The binder covered a surface built from a helix near the target's C-terminus, the loops beside it and a proline-rich stretch nearer the N-terminus. The target was an alpha/beta hydrolase from Nocardia, possibly a single domain of it, and the binder was a nanobody. All structures and binding outcomes here came from computation, not experiment.

Target sequence: MLALAAATSYTGADDRPDFAAPIYPPTWHEYRVPADAPPLFLCFAAEDPGDGVLEGNLALHRAWRAADAPVELHAYERGGHGFAERAMGLPCDTWMDRYLDWVRMHGF

Starting nanobody: EVQLVESGGGLVQPGGSLRLSCAASGVTSGIIAMGWFRQAPGKGREFVATHSFHSSYQRTNYADSVKGRFTISRDNAGNSVYLQMNSLRAEDTAVYYCLFVAIYRGGYMYAVPYWGQGTQVTVSS

Folding the sequences together gives this model.
Amino acid sequence: MLALAAATSYTGADDRPDFAAPIYPPTWHEYRVPADAPPLFLCFAAEDPGDGVLEGNLALHRAWRAADAPVELHAYERGGHGFAERAMGLPCDTWMDRYLDWVRMHGF
Amino acid sequence: EVQLVESGGGLVQPGGSLRLSCAASGVTSGIIAMGWFRQAPGKGREFVATHSFHSSYQRTNYADSVKGRFTISRDNAGNSVYLQMNSLRAEDTAVYYCLFVAIYRGGYMYAVPYWGQGTQVTVSS
């Protein structure tokens, strides 16, 4: 349900997302990743104190890799939780540039 | 429902100029990036320009092939993005698509791209 809810965050005529881009999501579940899972973009700060953020994002990356599905991970050293909503003056400020590079790479 | 409407395309001679516009309807408040991509016949979709922003952070990127000739801009008060295209060349002929990226919160924060339907730019003598 939670994985499906994240997948339904995309809007448009498509009932299924072409890719998924959760941002420092807290996650507690093992995922069954189908062989045709959409490409996944993840970013988080390693110092994020949020329960399930560090370990959950690492687990998501491993699950996508184990299914041989496309996945990109950016683990910034610093930024805390919520760095995407404000200018931190840190390397994590460039997360949108990494996201757009990823979109370009896939040719979406 | 969010929809993007491009305008400003057309036929122009080499060396000419065009200004593309893209307006979002069904507006969301979480837009944090805008951009332009293009697709020539028989080719994949190619990056042209992007502008990312949130709070005081802003960054603009251009494809090397358009640097110095194209300028991306946006309407601070609305949900519109523009592409000023100067010194147009035959190789700029393509369908131009606008891109908006929104951030949503629904238990998780997540990024969602929205694409326009495209506007044709033809550069021909």

Numbering is sequential along each chain, not an antibody scheme. At the start, the binder's CDR1 and CDR2 lay against the target's helix around Trp95, Met96, Asp97 and Leu100. CDR3 ran along the target's loop from Phe19 to Pro26 and reached Glu85, while framework residues met the target's Arg104 and Phe108. Each step edited the baseline, the best binder so far.

## Step 1: CDR2 and CDR3

For Tyr57Leu, Ala111Arg and Tyr114His, the prediction was much weaker binding than the baseline. No reliable pose emerged. Tyr57 had hydrogen-bonded to the target's Asp97, which a leucine side chain cannot do, and Ala111 had sat against the target's Tyr99, where arginine may have been too large. Tyr114 had no stable contact. The loss could not be assigned to one edit.

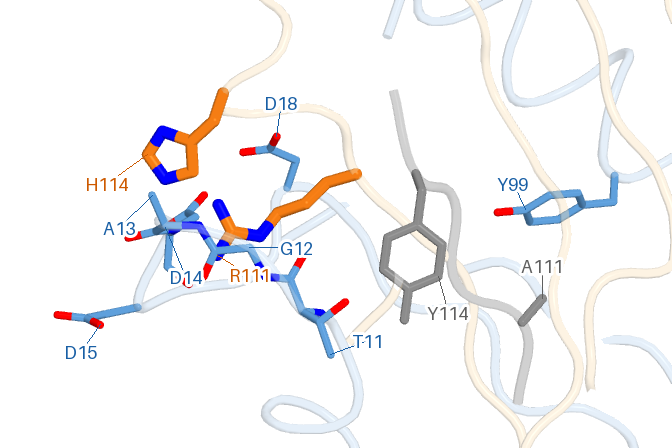
Ala111Arg and Tyr114His laid onto the earlier pose near the target's Asp15, Asp18 and Tyr99, with old side chains gray, new ones orange and target residues blue. Dashes in these pictures mark polar contacts in a single prediction; only those that persist from model to model count as bonds in the text.

## Step 2: CDR1

Once Ala33Leu was introduced, the modelled interaction weakened. Leucine kept alanine's contact with the target's Met96 and reached Leu100, but the binder's Ser52 lost Met96. The larger side chain may have displaced its neighbor.

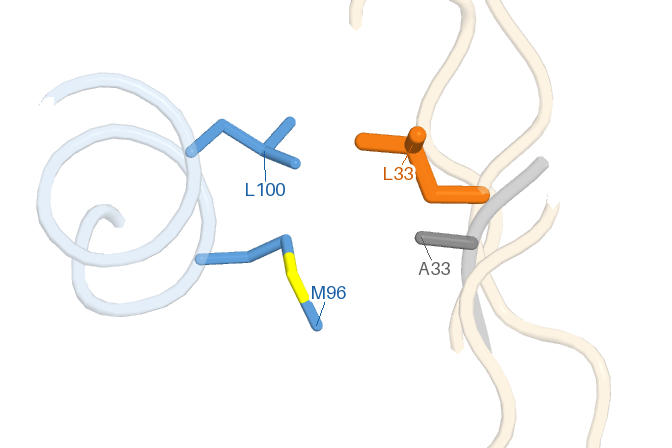
Ala33Leu beside the target's Met96 and Leu100.

## Step 3: All three CDRs

Ala33Val, Ser52Arg and Leu99Glu were predicted to reduce affinity sharply. The complex could not be modelled with confidence. Ala33 and Ser52 had both rested on the target's Met96, and Leu99 had grazed its Leu100. Added bulk and charge probably suited this hydrophobic patch poorly.

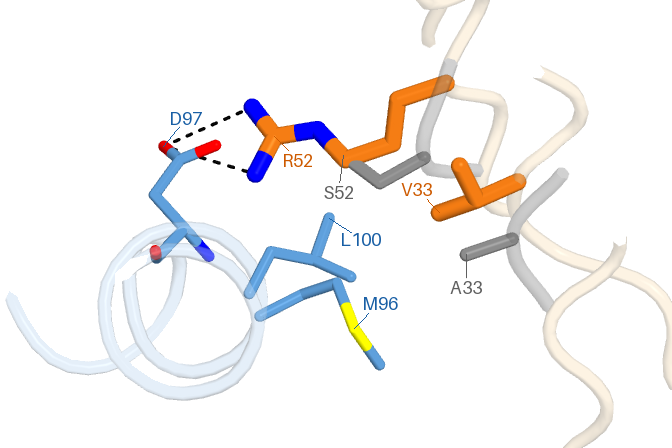
Ser52Arg and Ala33Val near the target's Met96, Asp97 and Leu100.

## Step 4: CDR3

With Arg105Thr, Tyr108Asn and Val112Asn in place, the baseline remained the better predicted binder. Thr105 still touched the target's Glu85 but could not keep arginine's salt bridge. Asn108 retained only Pro26 of the target proline pair that tyrosine had covered, and Asn112 merely brushed the target's Tyr99. Either the lost charge pairing or the lost ring could have mattered.

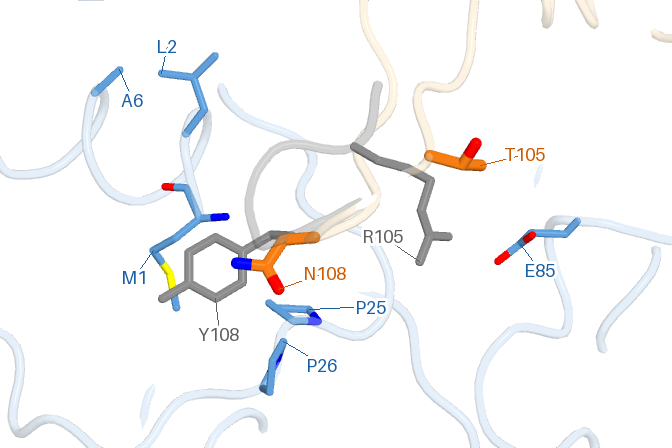
Tyr108Asn and Arg105Thr with the target's Pro25, Pro26 and Glu85.

## Step 5: CDR2 and CDR3

For Ser52Ile, Ile103Leu and Met109Tyr, the prediction was improved binding. Ile52 gave up serine's hydrogen bond to the target's Asp97 but lay across Met96, Asp97 and Leu100. Leu103 kept the target's Trp95 and added Ala84. Tyr109 preserved methionine's packing and backbone bond to the target's Ile23 while adding a hydrogen bond to Glu85.

Together these plausibly outweighed the loss of the salt bridge from the binder's Arg59 to the target's Asp97. All three edits were carried forward.

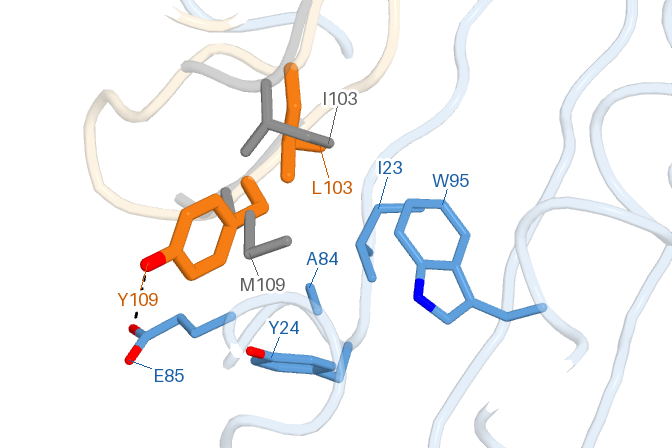
Met109Tyr and Ile103Leu among the target's Ile23, Tyr24, Ala84, Glu85 and Trp95.

## Step 6: CDR2 and CDR3

Once Ser56Ile, Gly107Leu and Ala111Phe were introduced, the predicted interaction weakened greatly. There was no dependable pose. Ser56 and Gly107 had only skimmed the target, whereas Ala111 had made a backbone hydrogen bond to its Ala21. Phenylalanine may have crowded that close approach, or losing glycine may have strained CDR3.

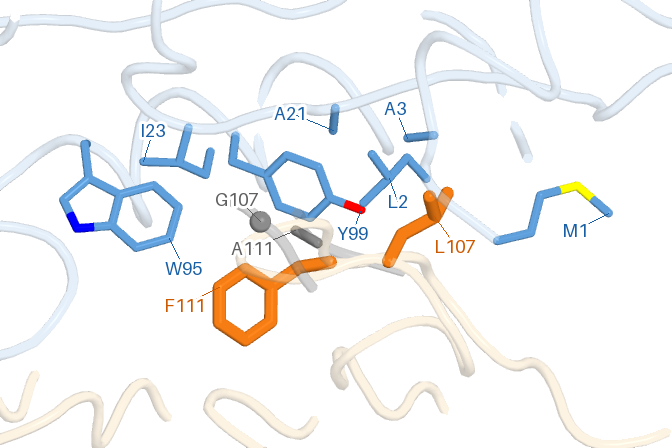
Ala111Phe and Gly107Leu laid onto the earlier pose near the target's Leu2, Ala21, Ile23, Trp95 and Tyr99.

## Step 7: CDR1 and CDR3

Ile32Lys, Tyr108Gly and Tyr110Arg were computed to be roughly affinity-neutral. Lys32 largely withdrew from the target's Trp95 and Met96. Tyr108, which by now covered the target's Leu2, Pro22, Pro25 and Pro26 and bonded to the Ala3 and Leu4 backbone, gave way to a glycine that scarcely made contact. Arg110 traded a bond to the target's Met1 backbone for packing on Ala3.

Small gains along the helix did not clearly explain why so much loss was tolerated. The baseline was kept.

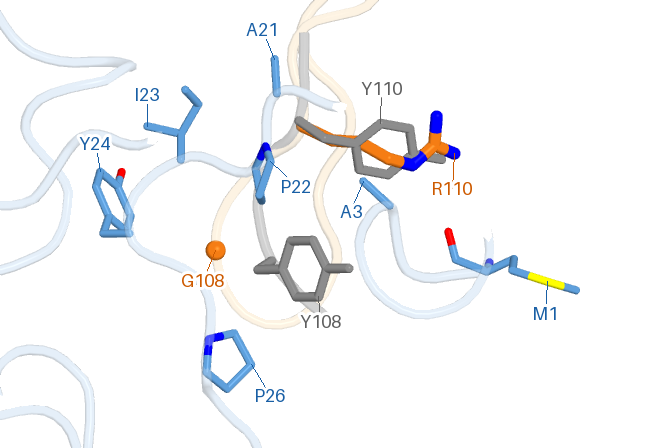
Tyr108Gly and Tyr110Arg near the target's Met1, Ala3, Pro22 and Pro26.

## Step 8: CDR1 and CDR3

With Ile32Thr, Val101Tyr and Tyr110Arg, the baseline was by far the better predicted binder. The variant had no trustworthy pose. Arg110 had been tolerated in step 7, as had a polar residue at 32, so suspicion fell on Tyr101. Its ring may not have fitted where valine met the target's Tyr99.

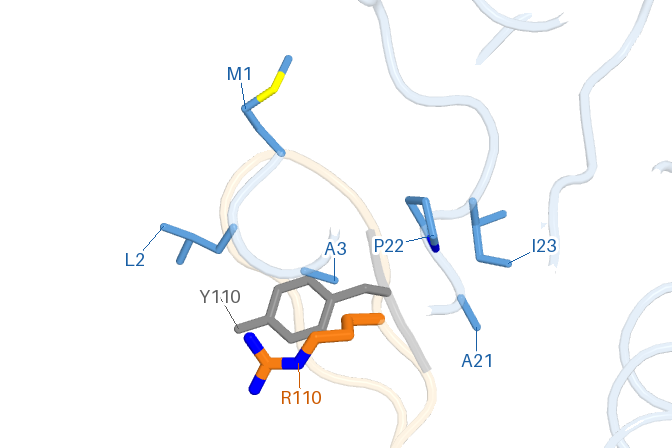
Tyr110Arg near the target's Met1, Leu2, Ala3 and Pro22.

## Step 9: CDR2

For Thr50Val, Ser55Asp and Ser56Gly, the prediction was weaker binding. Val50 touched the target's Leu100 as threonine had, and position 56 stayed marginal. Asp55 engaged the target's Arg86 and Ala87 backbone more closely than serine, while the binder's His54 lost Met96. An acid near the target's Glu85 may have been unfavorable, but the contacts gave no clear cause.

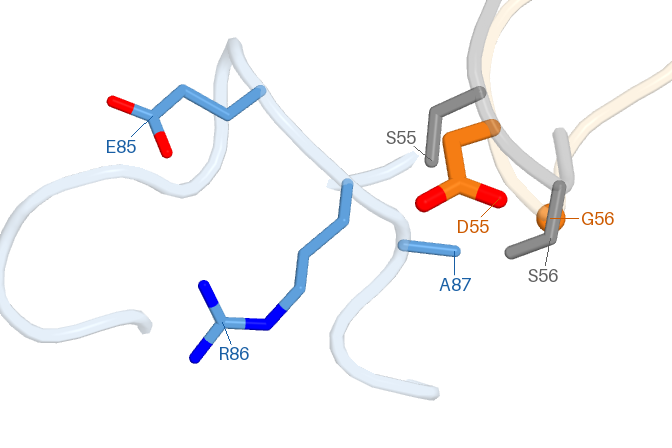
Ser55Asp and Ser56Gly beside the target's Glu85, Arg86 and Ala87.

## Step 10: All three CDRs

Once Ile32Tyr, Ile52Tyr and Tyr108Phe were introduced, the modelled interaction weakened markedly. Tyr32 lost the target's Trp95. Tyr52 kept Met96 and bonded to the Asp93 backbone but lost the target's Asp97 and Leu100, and the binder's Tyr57 no longer bonded to Asp97. The new rings probably pushed these loops out of position on the helix. Phe108, lacking a hydroxyl, lost the bonds to the target's N-terminal backbone.

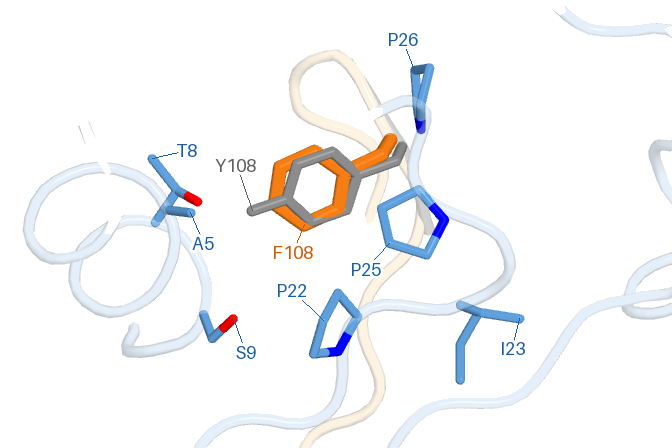
Tyr108Phe near the target's Pro22, Pro25 and Pro26.

## Step 11: CDR2

Gln58Ser was predicted to leave affinity about the same. Neither side chain made lasting contact with the target, which fitted that result. The edit was not retained.

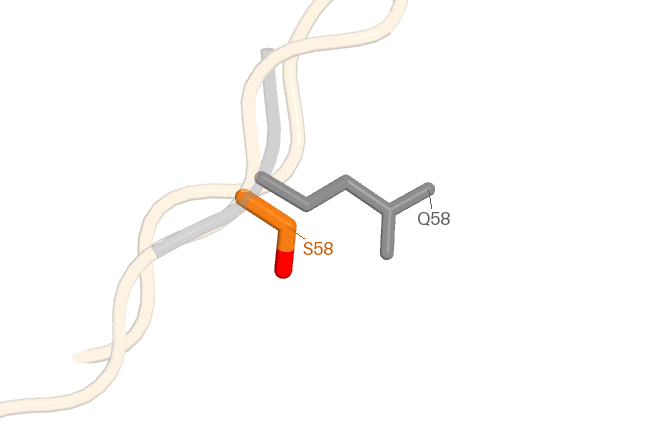
Gln58Ser, with no target residue close enough to draw.

## Step 12: CDR2 and CDR3

With Ile52Asn, Gly106Trp and Pro113Ile, the baseline stayed ahead in predicted binding. Asn52 hydrogen-bonded to the target's Asp97 but surrendered isoleucine's packing on Met96 and Leu100, probably a poor trade. Trp106 only grazed the target's Leu2, as glycine had, and Ile113 kept proline's contact with the target's Phe19.

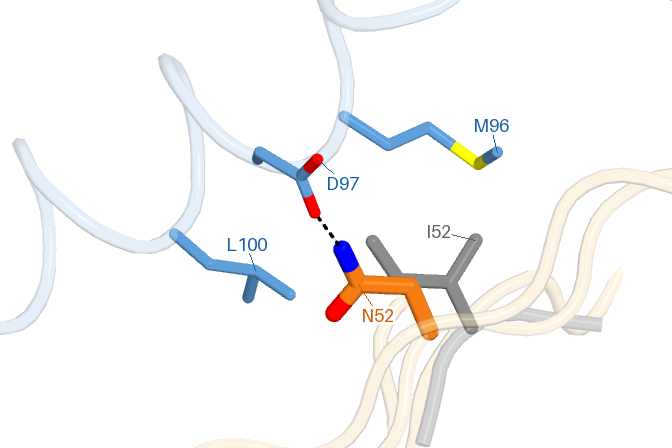
Ile52Asn against the target's Met96, Asp97 and Leu100.

## Step 13: CDR2 and CDR3

For Tyr57Lys, Leu103Glu and Gly107Leu, the prediction was much weaker binding. None of the new residues held a steady contact. Despite its complementary charge, Lys57 did not replace tyrosine on the target's Asp93 and Asp97. Glu103 left the target's Ala84 and Trp95, a nonpolar site likely to disfavor a carboxylate. The binder's Tyr108 also lost its bonds to the target's N-terminal backbone.

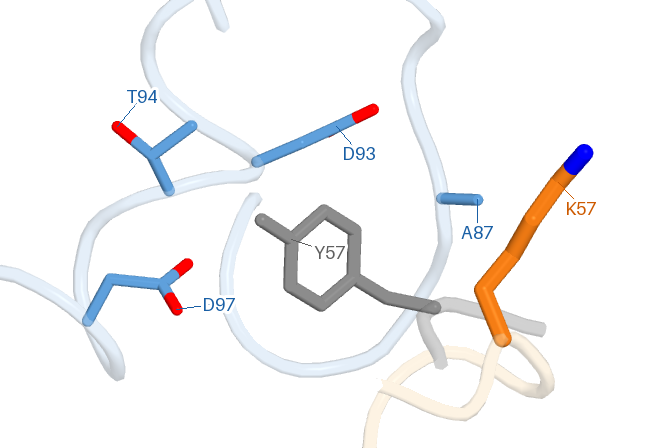
Tyr57Lys near the target's Asp93, Thr94 and Asp97.

## Step 14: CDR2 and CDR3

Once Tyr57His, Leu99Ile and Tyr110Leu were introduced, the computed interaction weakened. His57, perhaps too short, lost the hydrogen bond to the target's Asp97, and the return of the binder's Arg59 salt bridge evidently did not compensate. Ile99 remained peripheral. Leu110 lost the bond to the target's Met1, and the binder's Tyr108 lost those to Ala3 and Leu4.

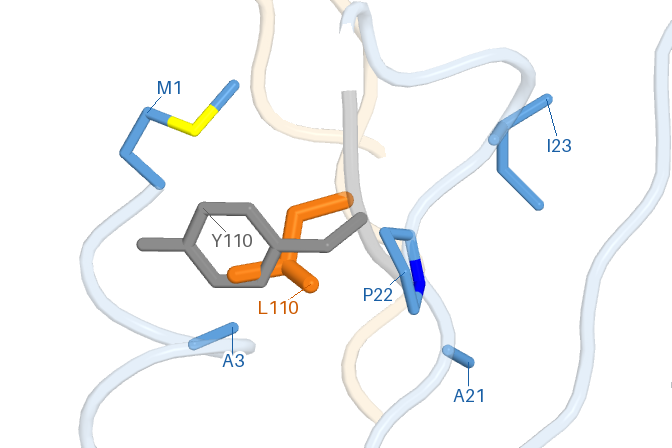
Tyr110Leu near the target's Met1, Ala21 and Pro22.

## Step 15: All three CDRs

Ile32Ala, Ser56Gly and Ala111Val were predicted to enhance affinity. Val111 kept the backbone bond to the target's Ala21 and extended its packing from Tyr99 to Ile23 and Trp95. It seemed to fill a hollow that arginine and phenylalanine may have overfilled.

Ala32 gave up most of isoleucine's contact, but the binder's Ala33 and His54 settled onto the target's Met96 and Trp95, respectively. Gly56 had no steady contact. No edit was isolated, and all three joined the baseline.

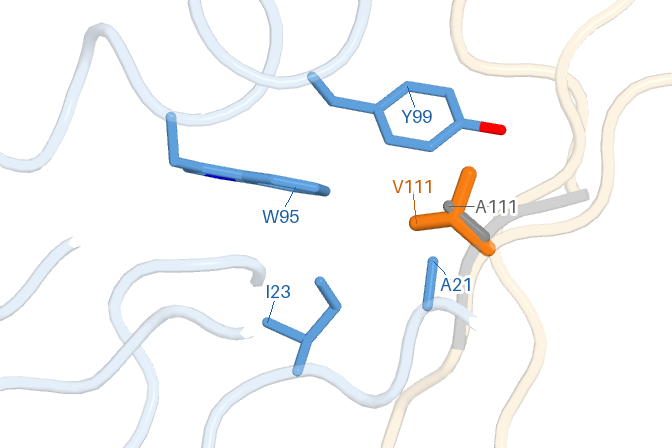
Ala111Val among the target's Ala21, Ile23, Trp95 and Tyr99.

## Step 16: CDR2 and CDR3

With Ile52Leu, Leu103Pro and Tyr109Leu, the baseline was much the stronger predicted binder. Leu52 reproduced isoleucine's contacts, so the other edits looked more costly. Pro103 lost the target's Trp95 and may have distorted CDR3. Leu109 kept the backbone bond to the target's Ile23 but lost both packing and hydrogen bonding at Glu85.

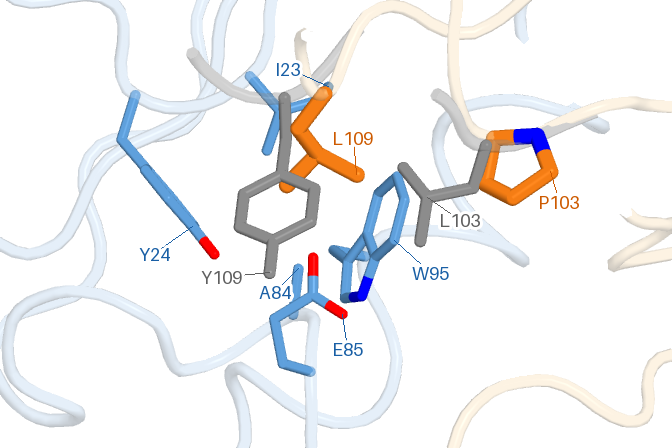
Tyr109Leu and Leu103Pro near the target's Ile23, Tyr24, Glu85 and Trp95.

## Step 17: CDR3

For Val101Asn, the prediction was improved binding. Valine had lain against the target's Met96 and Tyr99. Asparagine released Met96 but added a hydrogen bond to Tyr99, and the binder's Tyr109, Tyr110 and Val111 gained packing on the target's Ile23, Leu2 and Ala21, respectively. A compact polar group apparently suited the tyrosine and helped seat CDR3. The edit was kept.

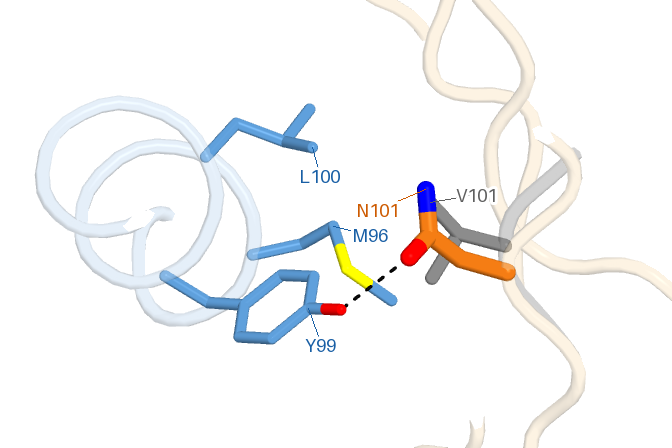
Val101Asn beside the target's Met96, Tyr99 and Leu100.

## Step 18: CDR3

Once Pro113Trp was introduced, the predicted interaction weakened greatly. Tryptophan kept the target's Phe19 and added Phe108, so the contacts did not explain the loss. Its bulk, or the removal of proline's backbone constraint, may have been responsible. The edit was dropped.

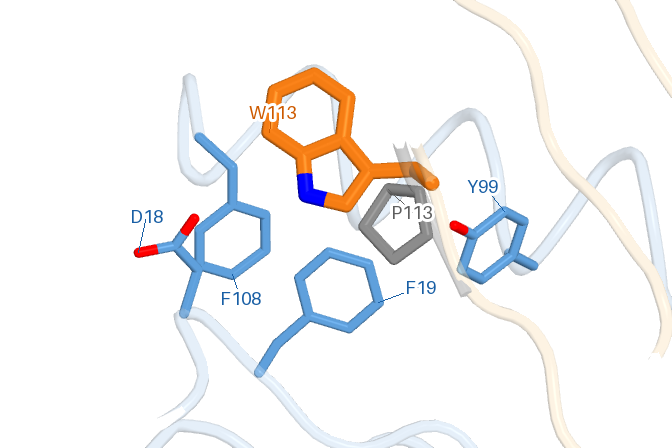
Pro113Trp near the target's Phe19, Tyr99 and Phe108.

## What the predictions favored

The best design came from step 17 and carried Ile32Ala, Ser52Ile, Ser56Gly, Val101Asn, Ile103Leu, Met109Tyr and Ala111Val. It had a confidently modelled interface and was predicted to bind far better than the starting nanobody.

Final nanobody: EVQLVESGGGLVQPGGSLRLSCAASGVTSGIAAMGWFRQAPGKGREFVATHIFHSGYQRTNYADSVKGRFTISRDNAGNSVYLQMNSLRAEDTAVYYCLFNALYRGGYYYVVPYWGQGTQVTVSS

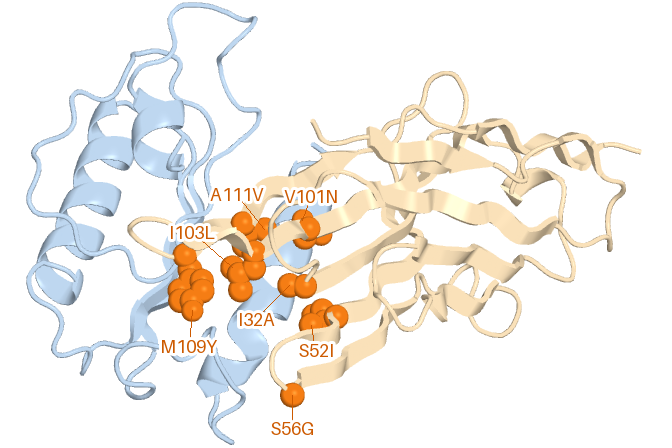
The final complex, with the target pale blue, the binder pale orange and side chains that differ from the start as orange spheres.

On the target's helix, the predictions favored medium-sized aliphatic side chains: binder Ile52 over Met96 and Leu100, Leu103 on Trp95, and Val111 among Ile23, Trp95 and Tyr99, with alanine left at 33. Hydrogen bonds were favored where they came with packing, as from binder Tyr57 to Asp97, Asn101 to Tyr99 and Tyr109 to Glu85.

Along the target's proline-rich loop, the best models paired the backbones of binder residues 109 and 111 with Ile23 and Ala21, and kept Pro113 on Phe19. Binder Tyr108 covered the prolines, although one variant did as well without it. The binder's framework completed the interface, with Phe37 and Phe47 on Arg104 and Trp115 on Phe108.

Single edits argued against leucine at binder position 33 and tryptophan at 113. Combined edits argued, less directly, against very large side chains at 52, 101 and 111, charge or proline at 103, and replacing Tyr57 or Tyr109. Extra contacts alone did not raise predicted affinity, and the models favored side chains sized to the space available.